Mutating a Minibinder Against a Thioclava HPt Domain

A lone tryptophan sits near the end of the target, an HPt domain-containing protein from Thioclava, in a largely helical site that mixes nonpolar and acidic side chains. The minibinder meets this site with two helices. All structures and binding effects here are model predictions, and experiments could show otherwise.

Target sequence: MSLDTARLVVLYAELGQDGAERVICATVEDLAFHLSALEEATKSGQCGKLRRAIAEVMELAEQVGLVSMVSTARDLLDCLSGGDAVAQAAVMARLGRIAERSLTEVWDIGNLSS

Starting binder: QGALATIAIKVLKRIMKKMGERLIKRALKGMSPEEFEKALKKFEERSERFNEVKKRIEELSSQ

Here is the predicted structure of the unmutated complex.
């Protein structure tokens, strides 16, 4: 399950249509930036920046119910703790596939009420 | 630019396209001039923010 629709229902109930859309758009934009920053920190070997980018991705993904992205980001943290570079590369590739599929999906579901 | 950055930009562009399509669809169903003006301004503001994020992502690759 890539998306927790119950989380989105709560957002719309609390913020209304326009408010929820603003949060979703801002969250997707922030995710796009931090996913890119995560990749750059990996390439440059900046472990502290990498861990911070992963944490940002997890928090933002939780806000909009992107549960597969949260679990994949957690797997990436585990790879860093274990020092498993092969696993890290595989999880990074999976994160890219999940991002491509699920970020558009959260927007599509968020707009069903219009 | 890396694979994640490419995916991120592609997704942002796709979402902006969907927003534009929704605005057109709503306008065709009937909007007052005031509703359209407000919706268009909101879309333009979001487009500006998306372009800023895209630029920031591109700058990460160039250090």
């Amino acid at each position: 399950m890539s998306l927790d629709t119950a989380r989105l229902v709560v957002l719309y109930a609390e913020l209304g249509q326009d408010g929820a859309e603003r949060v979703i758009c801002a969250t997707v934009e922030d995710l796009a930036f931090h996913l890119s920053a995560l990749e750059e920190a990996t390439k440059s070997g900046q472990c502290g920046k990498l861990r911070r980018a992963i944490a940002e991705v997890m928090e933002l993904a939780e806000q909009v119910g992107l549960v597969s992205m949260v679990s994949t980001a957690r797997d990436l943290l585990d790879c860093l703790s274990g020092g498993d570079a092969v696993a890290q590369a595989a999880v990074m590739a999976r994160l890219g596939r999940i991002a491509e599929r699920s970020l558009t999906e959260v927007w599509d579901i968020g707009n069903l009420s219009s | 630019q890396g694979a994640l950055a490419t995916i991120a930009i592609k997704v942002l562009k796709r979402i902006m396209k969907k927003m534009g399509e929704r605005l057109i669809k709503r306008a065709l169903k009937g909007m007052s001039p005031e509703e359209f003006e407000k919706a268009l301004k909101k879309f333009e503001e979001r487009s500006e923010r998306f372009n800023e994020v895209k630029k920031r992502i591109e700058e990460l690759s160039s250090q």

Each variant adds one mutation to the template, the best binder so far, and is compared with it. Mutated residues are always the binder's.

Is the Arg22Tyr variant worth synthesizing if my goal is tighter binding?

Prediction: No, it probably binds worse. Arg22, in helix 1, forms a salt bridge with target Glu21, rests against target Trp107 and hydrogen-bonds to target Asn111. Tyrosine only grazes Asn111, and its neutral ring cannot replace the charge pair, which likely explains the loss.

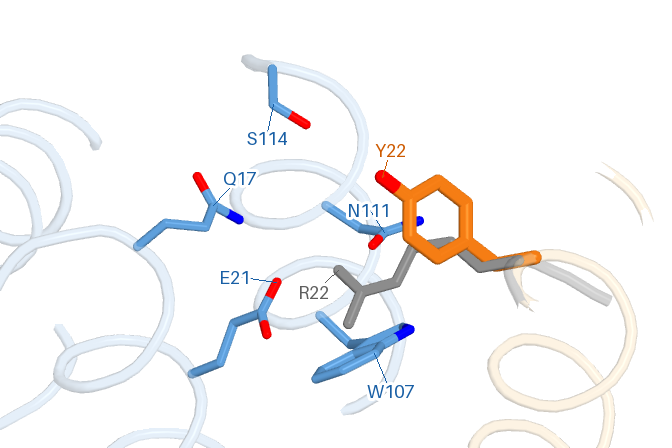
Arg22Tyr, with the old side chain gray, the new one orange, and target residues including Glu21, Trp107 and Asn111 blue. Throughout, dashed lines are the polar contacts of just the one model drawn; the text counts only contacts that most of the models share.

I'm planning to introduce Ile57His. What happens to binding?

Prediction: Binding decreases sharply. Ile57, in helix 2, sits against target Ala32, Phe33 and Ser36. The histidine variant cannot be placed reliably on the target, so its contacts are unknown, but a flat, polar ring plausibly fits this mostly nonpolar patch poorly.

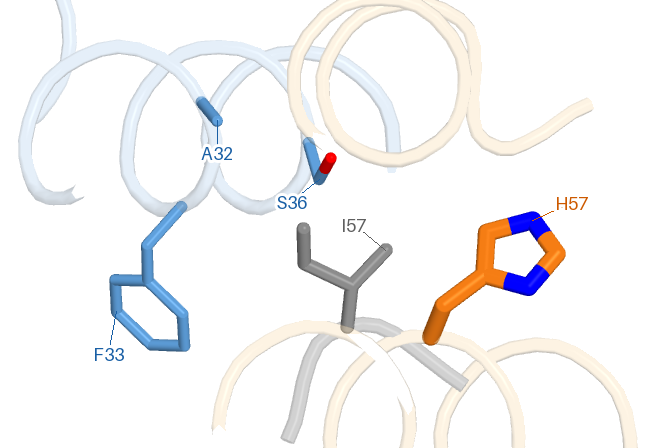
Ile57His laid onto the template's pose, with target Ala32, Phe33 and Ser36.

Is complex formation with the target favoured or disfavoured by Ile7Ser?

Prediction: Disfavoured. Ile7, in helix 1, covers target Gly96, Ala99 and Glu100. Serine offers just a hydrogen bond to Glu100, while binder Leu4 trades target Met92 for Leu35. The polar bond apparently does not repay the lost nonpolar cover.

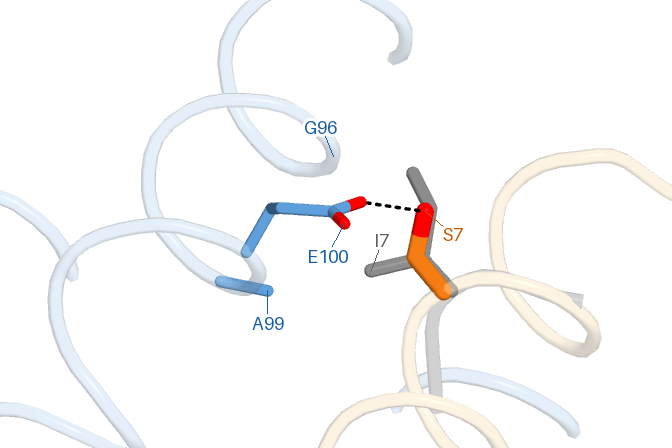
Ile7Ser beside target Gly96, Ala99 and Glu100.

Is Arg56Trp worth making for tighter binding?

Prediction: No, it probably binds far worse. Arg56, in helix 2, leans on target Phe33. Pairing aromatic rings can be favourable, but this variant has no dependable bound structure. Tryptophan may be too bulky or rigid to lie where arginine does.

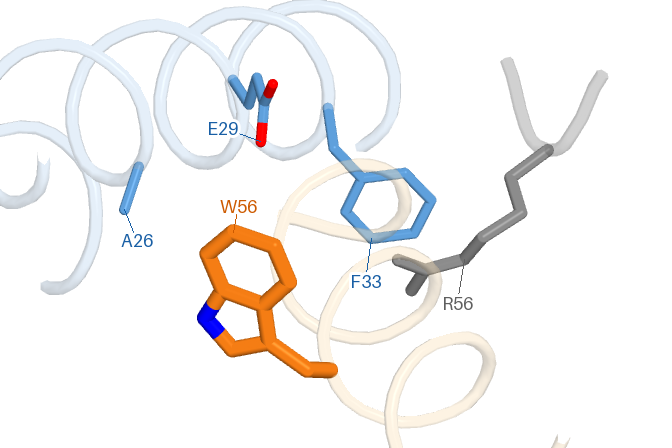
Arg56Trp laid onto the template's pose, with target Ala26, Glu29 and Phe33.

What happens to binding if I introduce Arg14Leu?

Prediction: Binding drops steeply. Arg14, in helix 1, touches and hydrogen-bonds to target Thr104. Leucine keeps the touch without the bond, and the binder shifts: its Leu4, Val11 and Lys18 lose target Met92, Glu100 and Thr104, respectively. The hydrogen bond may help hold the helix in position.

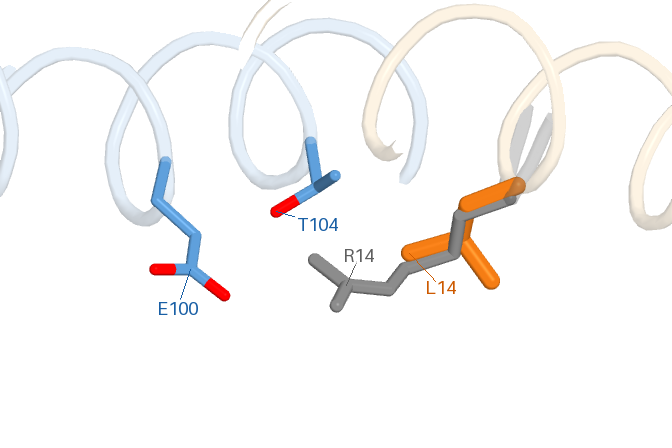
Arg14Leu beside target Glu100 and Thr104.

Does Val11Trp favour or disfavour complex formation?

Prediction: It is strongly disfavoured. Val11, in helix 1, contacts target Glu100 and Leu103. Tryptophan reaches target Val28, Leu31, Ala32, Leu35, Met69 and Leu103, and hydrogen-bonds to the backbone of Ala99. However, binder Arg14 loses its hydrogen bond to target Thr104, binder Lys18 leaves that threonine, and binder Lys42 nears the like charge of target Arg22. The ring seems to cost more elsewhere than it gains locally.

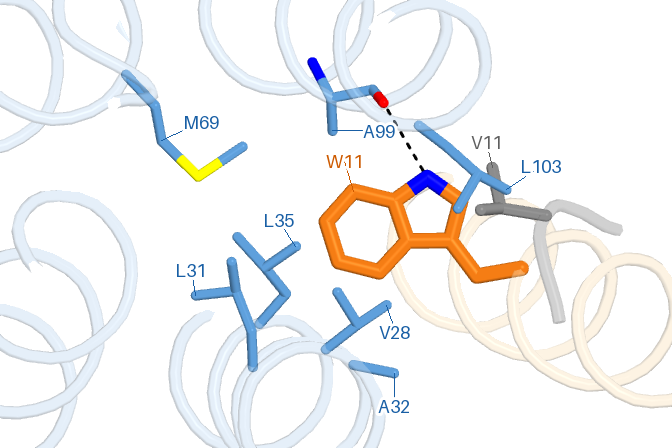
Val11Trp among target Val28, Leu31, Ala32, Leu35, Met69, Ala99 and Leu103.

Should I synthesize Ile57Met if I want tighter binding?

Prediction: No, it probably binds worse. Methionine meets the same target residues as isoleucine, Ala32, Phe33 and Ser36, and binder Leu4 and Leu12 even gain target Leu95 and Val28. The contacts do not explain the decline; isoleucine's branched shape may simply fit better.

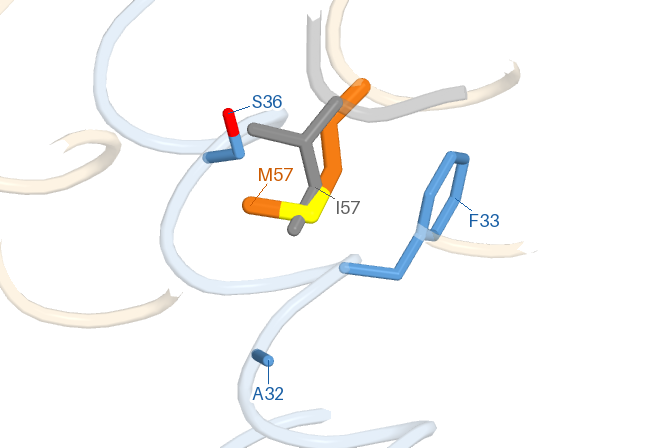
Ile57Met beside target Ala32, Phe33 and Ser36.

I'm planning to introduce Phe50Gly. How does binding respond?

Prediction: Binding decreases. At this helix 2 position, both residues only skim target Glu29. Binder Leu4 gains target Leu35 and binder Arg46 gains a salt bridge to target Glu21, so the contacts leave the loss unexplained. Glycine, flexible and lacking a side chain, may weaken the helix.

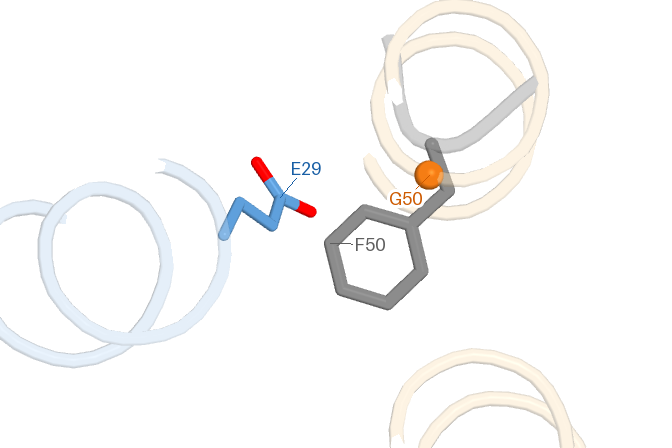
Phe50Gly near target Glu29.

Is complex formation favoured or disfavoured by Lys18Met?

Prediction: Strongly disfavoured. Lys18, in helix 1, lies along target Thr104 and Trp107 and forms a salt bridge with Asp108. With methionine, the binder's placement becomes uncertain. The two side chains have similar reach, which suggests that the charged tip matters.

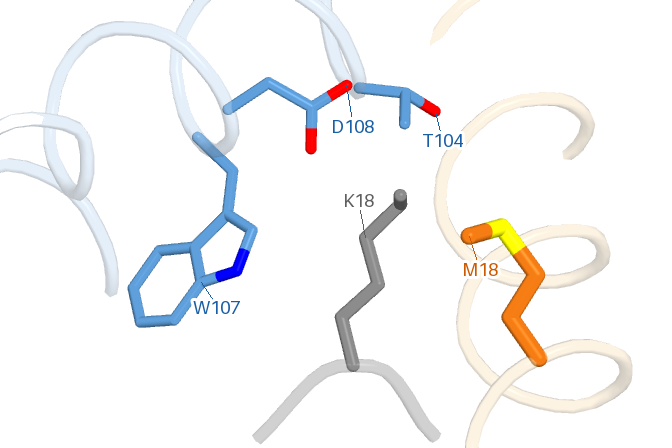
Lys18Met laid onto the template's pose, with target Thr104, Trp107 and Asp108.

Is the Leu12Lys variant worth synthesizing for a tighter complex?

Prediction: No, it probably binds much more weakly. Leu12, in helix 1, contacts target Glu29 and Ala32. Lysine might seem a partner for the glutamate, but no trustworthy arrangement emerges. Burying a charge beside Ala32 is a plausible penalty.

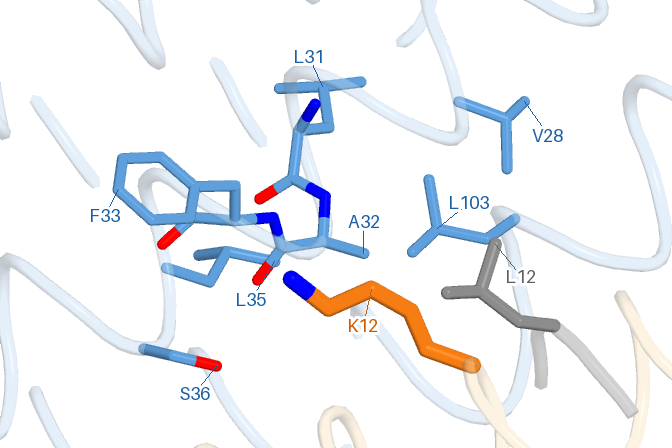
Leu12Lys laid onto the template's pose, with target residues including Val28, Ala32, Leu35 and Leu103.

If I introduce Phe50Lys, what happens to binding?

Prediction: Binding falls sharply. Phe50 makes only marginal contact with target Glu29, and the lysine variant is too uncertainly positioned to show a salt bridge. Taken with the glycine result, this suggests the position needs nonpolar bulk, perhaps to support the binder's own fold.

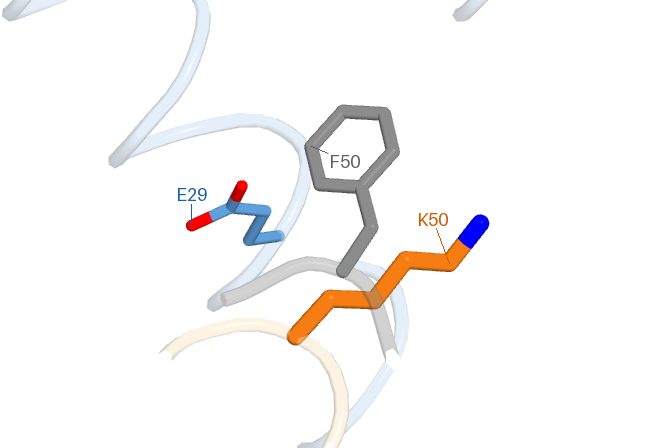
Phe50Lys laid onto the template's pose, with target Glu29.

Is the complex favoured or disfavoured by Ile57Val?

Prediction: Strongly disfavoured. Valine, one carbon smaller, keeps target Ser36 but loses Ala32 and Phe33. Helix 1 contacts also change: the binder gains packing with target Leu35, Leu95 and Val28, while its Leu4, Val11 and Lys18 part from target Met92, Glu100 and Thr104. Position 57 appears to need reach as well as branching.

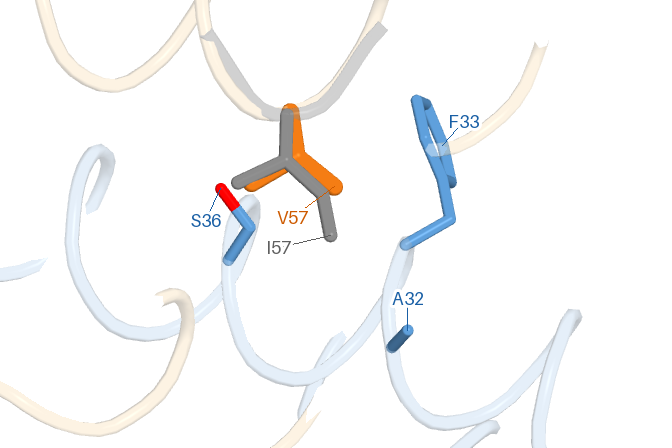
Ile57Val beside target Ala32, Phe33 and Ser36.

Would Lys10Leu be worth making to tighten binding?

Prediction: No, it probably binds far worse. Lys10, in helix 1, forms a salt bridge with target Glu100. Leucine cannot do so, and the variant finds no convincing seat on the target. The missing charge pair is the likely cause.

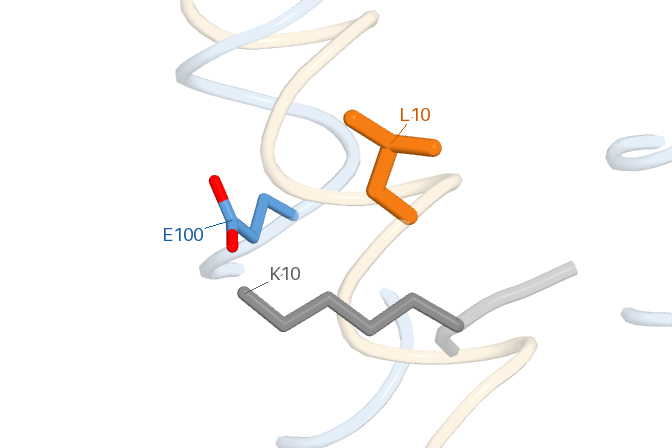
Lys10Leu laid onto the template's pose, with target Glu100.

I'm planning to introduce Phe50Met. What happens to binding?

Prediction: Binding increases. Methionine settles against target Glu29, which phenylalanine only brushes. Binder Arg46 gains a salt bridge to target Glu21, and binder Arg49 and Leu60 reach target Glu29 and Glu40, although binder Leu12 loses Glu29. The Arg46 bridge also appears with glycine, so it is not sufficient alone. More likely, methionine keeps nonpolar bulk while bending to fit. This variant becomes the template.

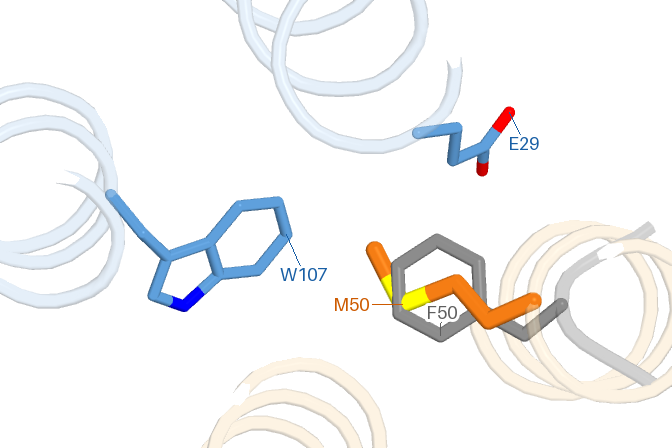
Phe50Met with target Glu29 and Trp107.

Is complex formation with the target favoured or disfavoured by Ile15Trp?

Prediction: Favoured. Ile15, in helix 1, touches only target Trp107. Tryptophan keeps that contact, extends to target Ile24, Cys25, Val28, Val106 and Leu112, and hydrogen-bonds to the backbone of Leu103. Binder Arg22 and Arg26 gain hydrogen bonds to the target's loop backbone at Leu112 and Ser114. Binder Val11 gives up packing with target Glu100, as do binder Arg14 and Lys18 with target Thr104. The ring seems to fill a nonpolar hollow while satisfying its own NH group. The template now carries Phe50Met and Ile15Trp.

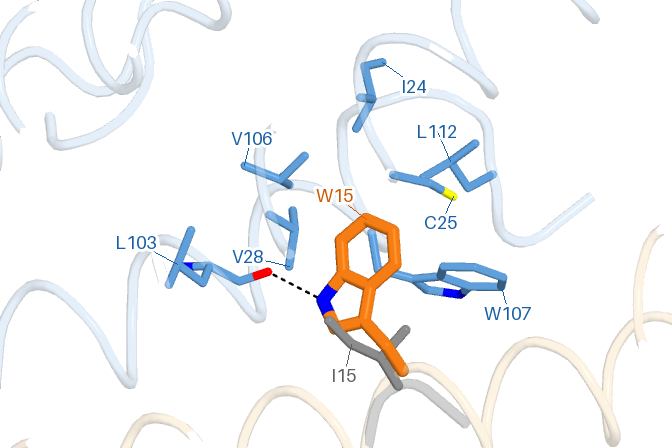
Ile15Trp among target Ile24, Cys25, Val28, Leu103, Val106, Trp107 and Leu112.

Is Ile57Arg worth synthesizing if my goal is tighter binding?

Prediction: No, it probably binds much worse. Isoleucine's fit against target Ala32, Phe33 and Ser36 gives way to a complex that cannot be modelled with confidence. A long, charged side chain presumably suits neither the shape nor the chemistry of this patch.

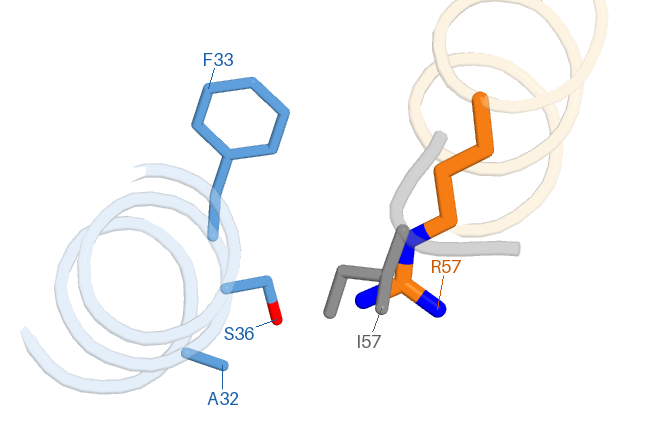
Ile57Arg laid onto the template's pose, with target Ala32, Phe33 and Ser36.

What happens to binding when I introduce Ser61Asn?

Prediction: Binding decreases greatly. Ser61, near the end of helix 2, hardly reaches target Glu40. Asparagine hydrogen-bonds to target Ser36, but the binder moves, and its Lys10 and Leu60 lose packing against target Glu100 and Phe33. The new bond may come at the price of a poorer overall fit.

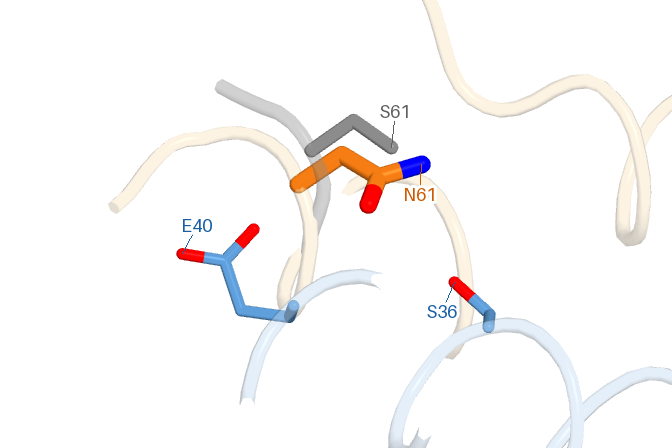
Ser61Asn beside target Ser36 and Glu40.

Does Lys18Tyr favour or disfavour complex formation?

Prediction: It is strongly disfavoured. In this template, Lys18 rests on target Trp107. Tyrosine makes no lasting target contact, and the binder shifts, separating its Lys10 and Trp15 from their packing against target Glu100 and Leu112 and breaking its Arg14 hydrogen bond to target Thr104. Since Lys18 no longer bridges to target Asp108 here, both replacements may reflect a broader need for a slender, positive side chain near an acidic surface.

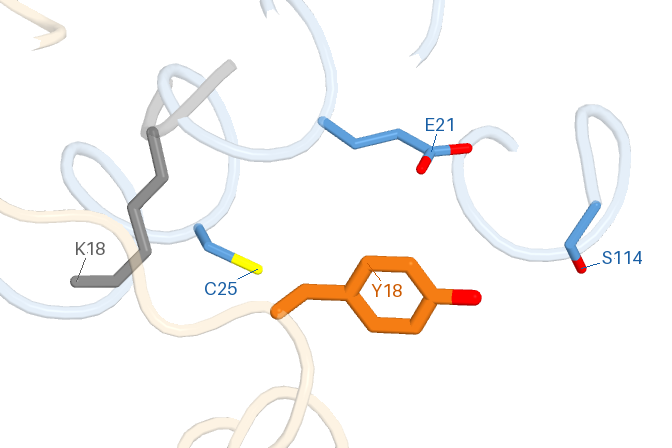
Lys18Tyr, with the template laid onto the variant's pose, and target Glu21, Cys25 and Ser114.

The best design carries Ile15Trp and Phe50Met. It is predicted to bind far better than the starting binder, with a confidently modelled interface.

Final binder: QGALATIAIKVLKRWMKKMGERLIKRALKGMSPEEFEKALKKFEERSERMNEVKKRIEELSSQ

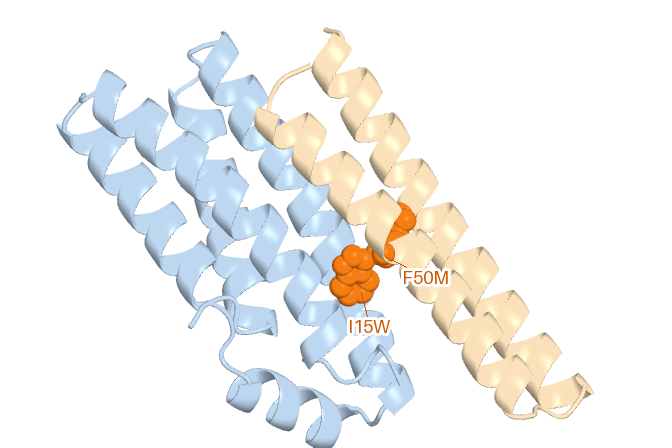
The final complex, with the target pale blue, the binder pale orange, and the Ile15Trp and Phe50Met side chains as orange spheres.

Against this target, the predictions favour well-fitted nonpolar side chains bordered by positive ones. On binder helix 1, they favour tryptophan at 15 beside target Trp107, isoleucine at 7, leucine at 12 and a compact valine at 11. On helix 2, they favour methionine at 50 against target Glu29, isoleucine at 57 against target Ala32, Phe33 and Ser36, and arginine over tryptophan at 56. Binder Lys10 and Arg14 suit target Glu100 and Thr104, while binder Lys18 and Arg22 lie along target Trp107, with Arg22 also pairing with target Glu21.

The predictions argue against neutralizing those positive residues, placing charge at 12, 50 or 57, shrinking 7, 50 or 57, or putting large rings at 11, 18, 22 or 56. They also disfavour new contacts that come with losses elsewhere, as with tryptophan at 11 and asparagine at 61.